The target was a cadherin domain-containing protein from a Fimbriimonadaceae bacterium, or possibly one domain of it.

Target sequence: MKTWQVIAAASAVYLGGCAGFAAYVPDGNTNTGGTPLQCAAITLSTNTNPQAPQGSDTEEVLQITNGQVNTLHGRSPGDAVVTLSITGLPNGLGFTFADGETQPTRTVPLNSTWNEDIHYLPDGTIQPGDYQVTIRAQEQGCPAVTQNVTVSVIGGG

Starting binder, a nanobody numbered sequentially along its chain: EVQLLESGGGLVQPGGSLRLSCAASGRTSGIFAMGWFRQAPGKGREFVATIIWLVGRPYYGDSVKGRFTISRDNSKNTAYLQMNSLRAEDTAVYYCAALVNQQLSVRDPDNFDYWGQGTQVTVSS

Computed backbone of the complex, before any changes:
């Protein structure tokens, strides 16, 4: 592997063959912004401004895509095993992933999309308004991938 | 404080049916979900079924899906579990439970705040 490429060439500093330590580009980790090599390139897509009437079950789909990733080949490359979660829920706003779960684990094969049914469940006590929540998908040992969502709770009473 | 009153257990032959009821009383306006968990001797509590109270969305454990149906009657603050095609492995004490915190999983018995007394269901030939 020829790891020392070339940003070091910008400083042009180490002309000798001794500059071999200056530039390391780990194999395969392009979609995580400096995340360790074995993290999948997960992307999330969903309705980012669901309209949720008080006392209702507002159903949406969260798409979890495992895109093209050059992972380090010392692991089973391809499948991503992610734990889903949500943060920032205010009092009065319930939420579940599929099957009533709050931190489920999903396996998403390489170049595949998992469709996750999700549910926003505002009760009768939450005041109508806009609430920021964050949906997370995280492989163990990797940074979480997040999707911000503004839930608009609308009045029904 | 919520009190849960259960009824409907008993002895039944394999393939038979039973219907459990769970009536909630007291400060019921805060209930997010109600349902049943079951416990066979020497085992932990197993998720059977829950229903999101306000909207009526049900969830089922894998072992009972397709055979059991949970429902509720909001006017009576009562949940019902219709158990069909009963098998020997369904033998357990069934506990009604209620969950207040709308941000917790409805599948984990440790999240539930109020519990009924339990009712024995026995499936035996």
């Amino acid at each position: 592997m020829k790891t020392w490429q070339v940003i070091a060439a910008a400083s042009a500093v180490y002309l000798g063959g001794c500059a071999g330590f200056a530039a390391y580009v780990p194999d395969g980790n392009t979609n995580t912004g400096g995340t360790p090599l074995q993290c999948a390139a997960i992307t999330l897509s969903t309705n980012t401004n669901p309209q949720a009437p008080q006392g209702s079950d507002t159903e949406e789909v969260l798409q979890i895509t495992n895109g093209q990733v050059n992972t380090l080949h010392g692991r089973s490359p391809g499948d991503a095993v992610v734990t889903l979660s949500i943060t920032g829920l205010p009092n009065g706003l319930g939420f579940t992933f599929a099957d009533g779960e709050t931190q489920p684990t999903r396996t998403v094969p390489l170049n595949s999309t998992w469709n996750e049914d999700i549910h926003y469940l505002p009760d009768g006590t939450i005041q109508p308004g806009d609430y920021q929540v964050t949906i997370r998908a995280q492989e163990q040992g990797c940074p979480a991938v997040t999707q911000n969502v503004t839930v608009s709770v609308i009045g029904g009473g | 404080e919520v009190q849960l009153l259960e009824s409907g257990g008993g002895l039944v032959q394999p393939g038979g049916s039973l219907r459990l009821s769970c009536a909630a009383s007291g400060r019921t306006s805060g209930i997010f979900a109600m349902g049943w968990f079951r416990q066979a001797p020497g085992k932990g509590r197993e998720f059977v079924a829950t229903i999101i109270w306000l909207v009526g969305r049900p969830y089922y454990g894998d072992s009972v899906k397709g055979r059991f149906t949970i429902s509720r009657d909001n006017s009576k603050n009562t949940a019902y579990l219709q158990m069909n095609s009963l098998r020997a492995e369904d033998t357990a004490v069934y506990y009604c439970a209620a969950l207040v915190n709308q941000q917790l999983s409805v599948r984990d018995p440790d999240n539930f705040d109020y519990w009924g007394q339990g009712t024995q269901v026995t499936v035996s030939s």

The site on the target combined strand residues (E59, L93 to T96, H119, L121 and P122) with loops comprising G55 to D57, L89 to G92, D99 to T102, and D123. All structures and binding changes described here were computed rather than measured.

In the starting model, binder F32 in CDR1 rested on target L121. In CDR2, binder L54 and V55 covered the target's G55 to D57 loop, R57 formed salt bridges with target D57 and E59, and Y59 hydrogen-bonded to target T96. CDR3 reached the target's L89 to G94 segment through Q102 and Q103, and its D99 to T102 loop through S105, V106 and R107. Each trial introduced one binder mutation into the parent sequence, meaning the best design up to that point.

## Trial 1: L104->M

With L104->M included, the binder was predicted to track the parent sequence closely. Like leucine, methionine at this CDR3 position only grazed target T102, while binder Q103 lost its hydrogen bond to the backbone of target L89. The mutation was not kept.

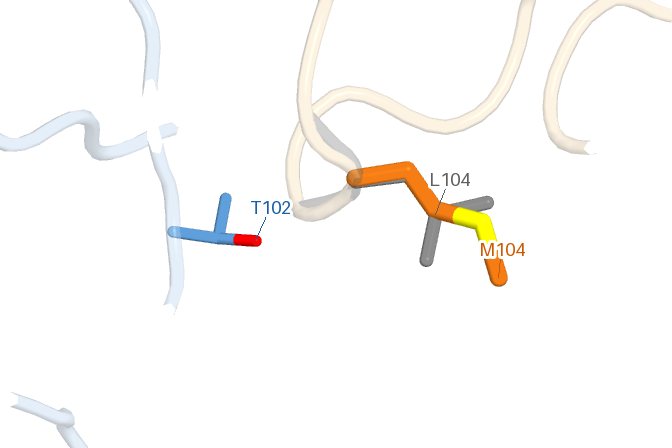
L104->M is shown beside target T102, with the old side chain gray, the new one orange and the target blue. Each close-up shows one of several predicted models, with close polar atoms joined by dashes; the text follows the consensus of the predictions, so the two can differ.

## Trial 2: V55->T

Our calculations indicated that V55->T strongly disfavored complex formation. Valine had packed against target S56 and D57, whereas the variant could not be placed reliably. Threonine has nearly the same shape but replaces a methyl group with a hydroxyl, which may have been costly to shield from water.

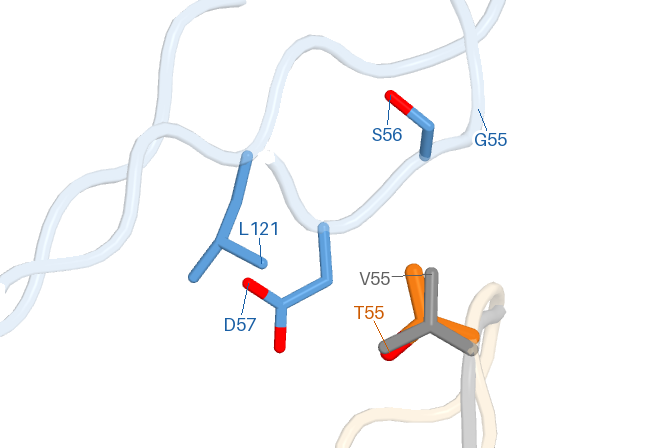
V55->T is shown with target G55, S56, D57 and L121.

## Trial 3: Y59->R

With Y59->R introduced, the predicted affinity fell sharply. Tyrosine had hydrogen-bonded to target T96 and lain against D99 and G100; the variant had no dependable bound structure. Although arginine could in principle pair with the aspartate, its flexible chain probably could not replace a rigid ring tipped with a hydroxyl.

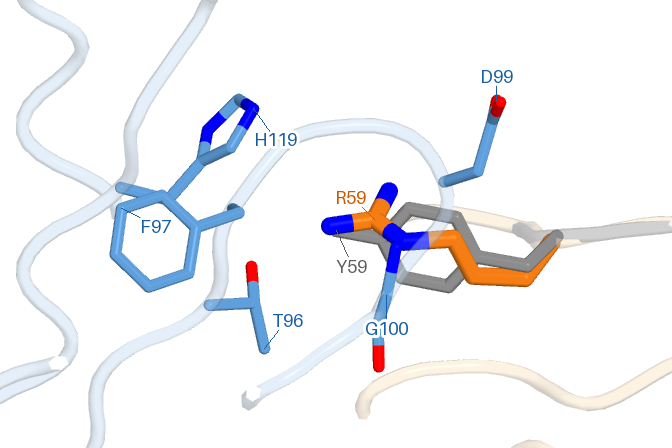
Y59->R is overlaid on the earlier pose, near target T96, D99 and G100.

## Trial 4: S105->Y

A binder carrying S105->Y was expected to underperform the parent sequence by a wide margin. This CDR3 serine had touched target T102 and hydrogen-bonded to the backbone of G100. No convincing complex emerged with tyrosine, suggesting too little room for a ring beside that loop.

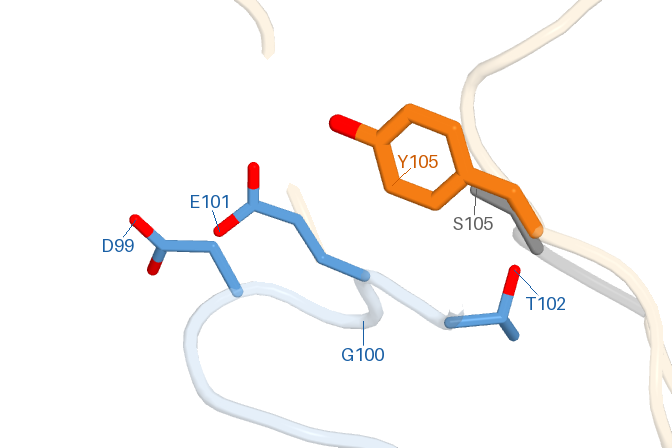
S105->Y is shown with target D99, G100, E101 and T102.

## Trial 5: L104->I

The calculations indicated that L104->I disfavored complex formation. Isoleucine, like leucine, made only glancing contact with target T102. Binder S105 exchanged its packing on T102 for a backbone hydrogen bond, and binder Q103 lost its bond to the backbone of target L89. Branching nearer the main chain may have shifted CDR3.

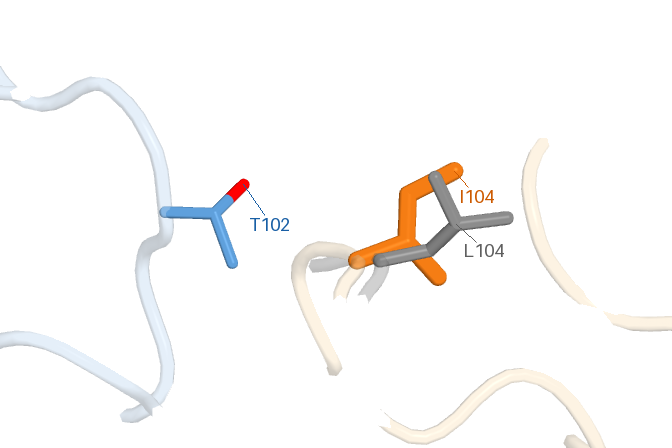
L104->I is shown beside target T102.

## Trial 6: L104->V

With L104->V introduced, the predicted affinity rose, and the variant became the parent sequence. Valine still only brushed target T102. The changes at binder S105 and Q103 matched those seen with isoleucine, and binder Q102 also lost its hydrogen bond to the backbone of target G92. The contacts therefore did not explain the opposite outcomes, although the smaller valine may have fitted the bound conformation of CDR3 more easily.

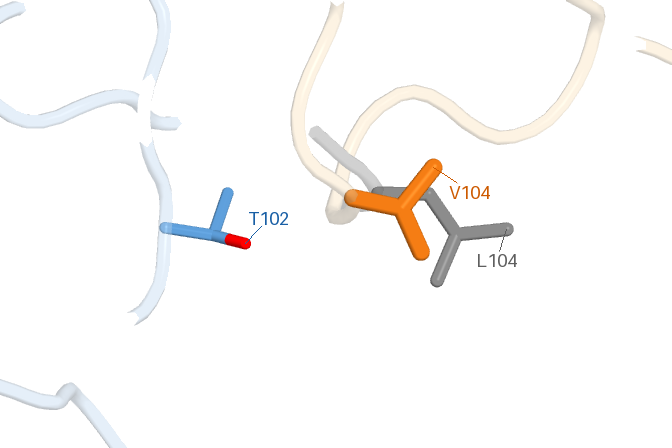
L104->V is shown beside target T102.

## Trial 7: F32->T

With F32->T included, the binder was predicted to fall far short of the parent sequence. Phenylalanine had covered target L121, but threonine made no lasting contact, and binder Q102 no longer packed against target G92. The short, polar side chain was probably unable to reach and bury the leucine.

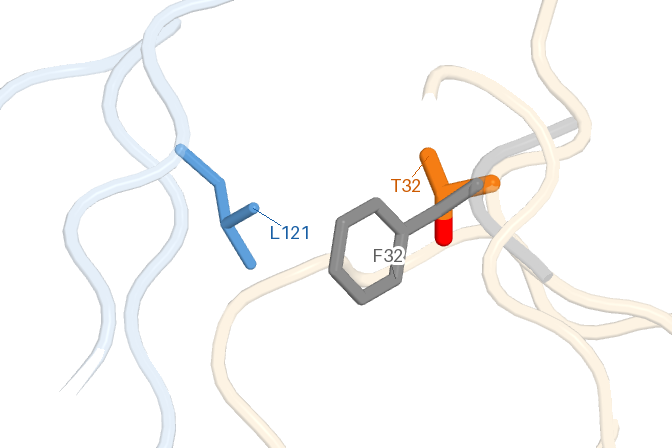
F32->T is shown beside target L121.

## Trial 8: V55->L

Our calculations indicated that V55->L weighed heavily against complex formation. Valine's fit against target S56 and D57 gave way to an uncertain binding arrangement. Since leucine is also nonpolar but extends farther, hydrophobicity alone appeared insufficient here.

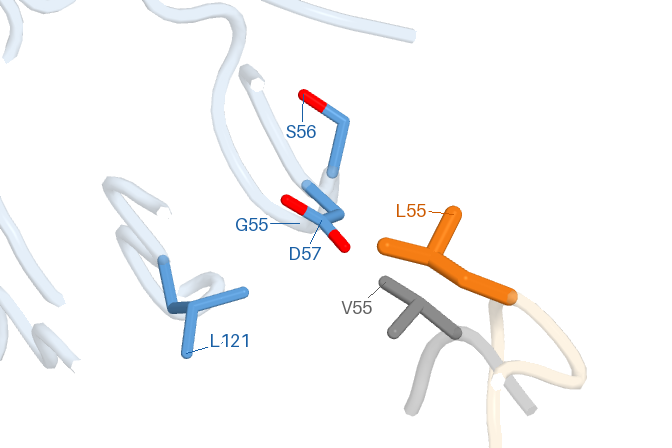
V55->L is shown with target G55, S56, D57 and L121.

## Trial 9: S105->R

With S105->R introduced, the computed affinity dropped steeply. In the parent sequence, serine made a backbone hydrogen bond with target T102, but the arginine variant found no reliable placement. Any attraction to the acidic target loop was apparently outweighed, perhaps by the bulk that arginine shares with tyrosine.

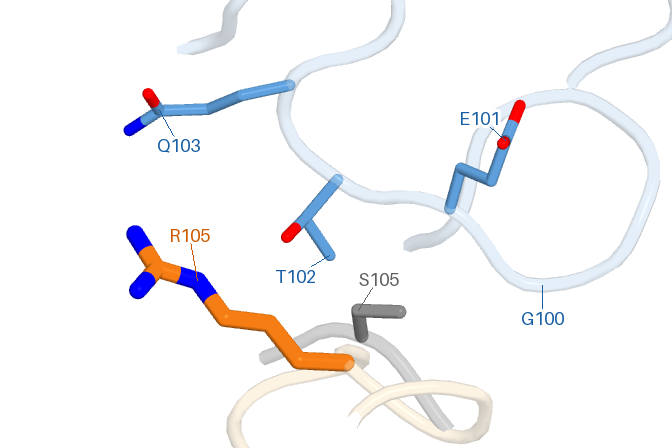
S105->R is overlaid on the earlier pose, near target G100, E101 and T102.

## Trial 10: V55->I

A binder carrying V55->I was expected to bind far less well than the parent sequence. Isoleucine keeps valine's branching and adds only one carbon, yet the packing against target S56 and D57 could no longer be modelled with confidence. Together with threonine and leucine, this suggested tight limits on both size and polarity.

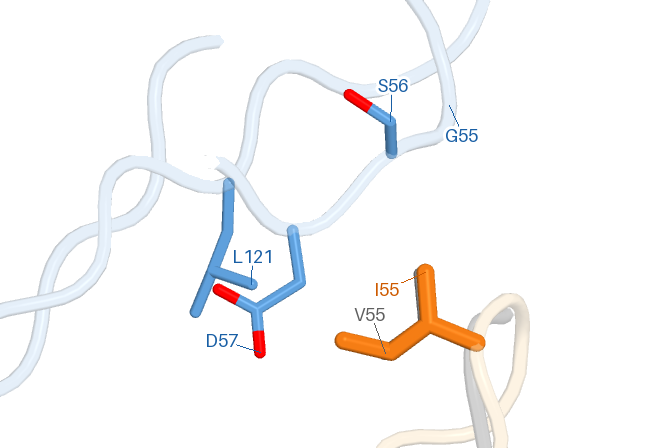
V55->I is shown with target G55, S56, D57 and L121.

## Trial 11: R107->L

The calculations indicated that R107->L strongly disfavored association with the target. This CDR3 arginine had lain against target D99 and E101 and hydrogen-bonded to the D99 backbone; with leucine, the complex was poorly defined. Leucine offers neither positive charge nor a side-chain hydrogen bond donor, both of which plausibly suited this acidic loop.

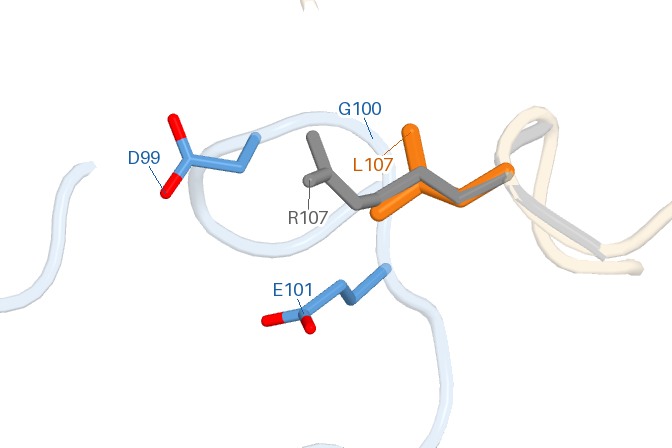
R107->L is overlaid on the earlier pose, near target D99, G100 and E101.

## Trial 12: L54->I

With L54->I introduced, the predicted affinity fell. Both isomers packed against target G55 from CDR2, so the contacts offered no explanation. Moving the branch closer to the backbone may have strained the binder loop without reaching any new target surface.

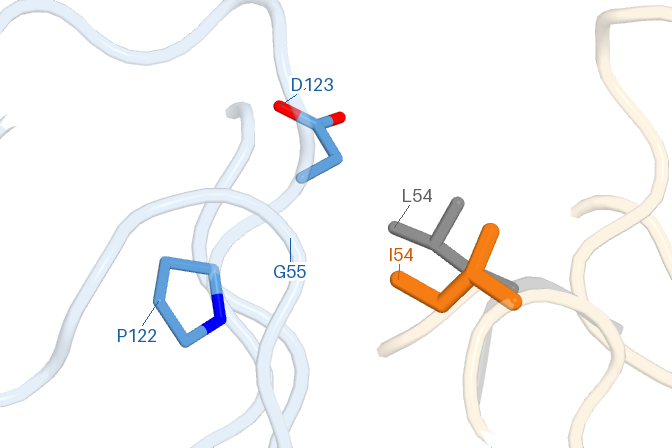
L54->I is shown with target G55, P122 and D123.

## Trial 13: S105->H

With S105->H included, the binder was predicted to lag far behind the parent sequence. Where serine had made a backbone hydrogen bond with target T102, histidine yielded no trustworthy complex. Tyrosine, arginine and histidine differ chemically but are all much larger than serine, making crowding the simplest inference.

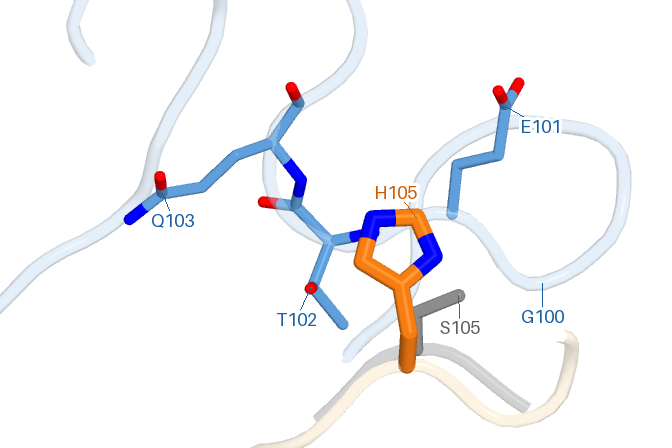
S105->H is shown with target G100, E101 and T102.

## Trial 14: L54->F

Our calculations indicated that L54->F favored complex formation, and it joined V104 in the parent sequence. Leucine had contacted only target G55, whereas phenylalanine also reached S56, L121, P122 and D123, although the S56 contact did not recur in every model. The broad ring probably helped by bridging separate target segments and covering nonpolar leucine and proline surface.

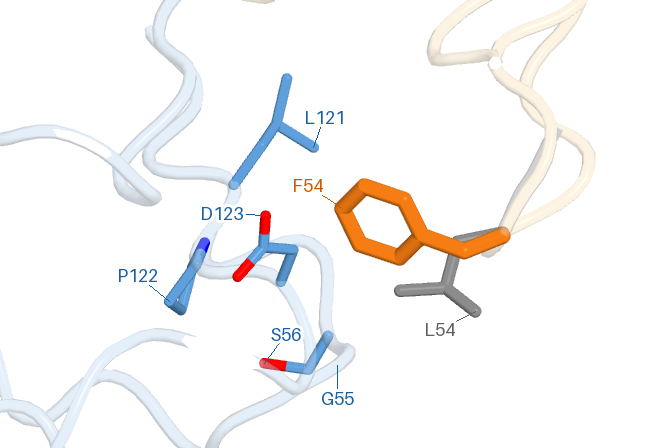
L54->F is shown with target G55, S56, L121, P122 and D123.

## Trial 15: Q103->R

With Q103->R introduced, the modelled affinity fell sharply. This CDR3 glutamine had rested on target L89 and hydrogen-bonded to the backbones of P90 and L93. Arginine kept the packing and the P90 bond and added bonds to target N91 and the L89 backbone, but lost the one to L93. Binder Q102 also lost a main-chain hydrogen bond with target F95. New bonds to the loop apparently did not compensate for those lost from the strand.

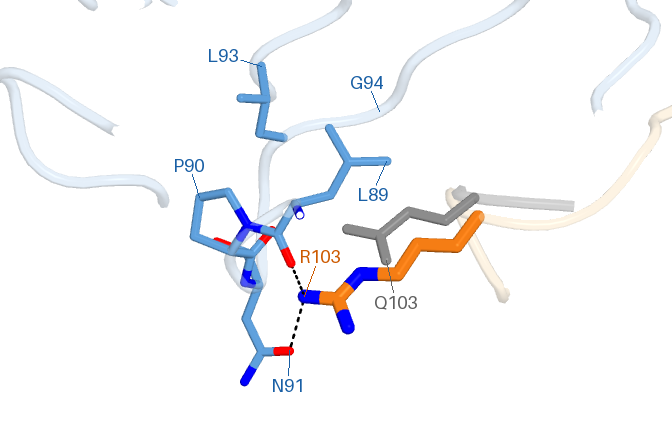
Q103->R is shown with target L89, P90, N91, L93 and G94.

## Trial 16: Q103->H

A binder carrying Q103->H was predicted to outbind the parent sequence, and the mutation was kept alongside F54 and V104. Histidine preserved glutamine's packing on target L89 and its bonds to the P90 and L93 backbones, while binder Q102 regained its bond to the backbone of target G92. The ring may have supplied similar hydrogen bonding with less flexibility to lose on binding.

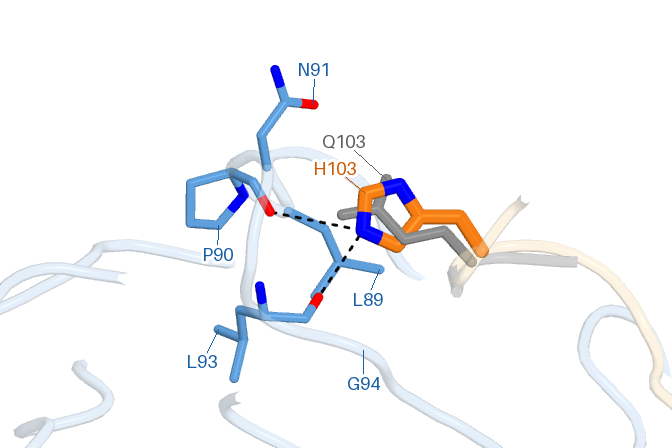
Q103->H is shown with target L89, P90, N91, L93 and G94.

## Trial 17: F54->W

The calculations indicated that F54->W was roughly neutral toward complex formation, so phenylalanine stayed. Tryptophan retained the contacts with target G55, L121, P122 and D123 and added a hydrogen bond to the P122 backbone, while binder I52 gained contact with target L121. The cost of fitting a larger ring and stripping water from its NH may have offset these additions.

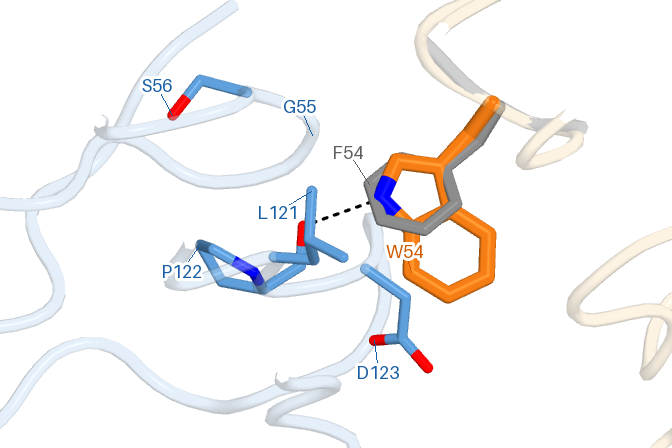
F54->W is shown with target G55, S56, L121, P122 and D123.

## Trial 18: F54->S

With F54->S introduced, the predicted affinity fell. Serine touched only target D123, giving up G55, L121 and P122. Binder I52, V55 and Y59 gained packing on target L121, G55 and T96, respectively, but this apparently could not replace the surface buried by an aromatic ring.

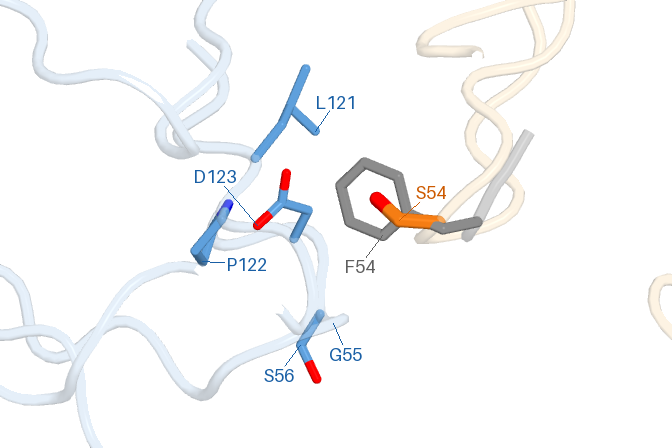
F54->S is shown with target G55, S56, L121, P122 and D123.

## The resulting design

The best design carried L54->F/Q103->H/L104->V. Its interface was modelled with confidence, and it was predicted to bind far better than the starting nanobody.

Final sequence: EVQLLESGGGLVQPGGSLRLSCAASGRTSGIFAMGWFRQAPGKGREFVATIIWFVGRPYYGDSVKGRFTISRDNSKNTAYLQMNSLRAEDTAVYYCAALVNQHVSVRDPDNFDYWGQGTQVTVSS

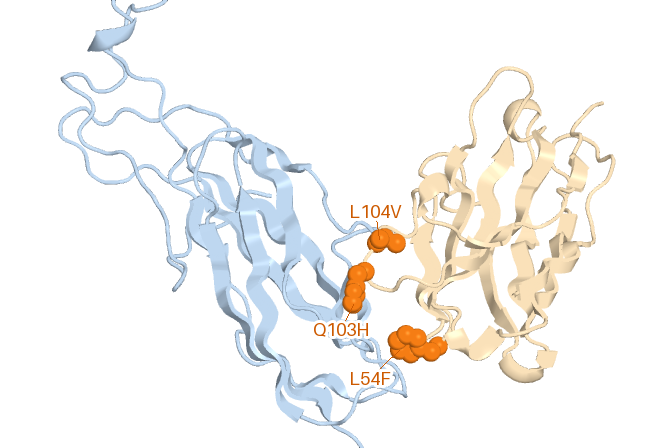
The final complex is shown with the target pale blue, the binder pale orange and the mutated side chains as orange spheres.

Against this target, the predictions favored aromatic side chains at binder positions 32 and 54, around target L121. At 54, phenylalanine sufficed and tryptophan did about as well, while aliphatic residues and serine fared worse. Binder position 103 was best served by histidine, which bonded to the backbones of target P90 and L93. At binder position 104, valine was preferred despite scarcely meeting the target.

The predictions also favored keeping the binder's compact, nonpolar V55, its hydrogen-bonding Y59 ring, its small S105 and its positively charged R107 beside the acidic target loop. Binder R57 supplied salt bridges, and Q102 and V106 supplied hydrogen bonds, but no alternatives were tested there. The changes most strongly disfavored were added bulk at binder positions 55 and 105, threonine at 32 or 55, arginine at 59 or 103, and leucine at 107.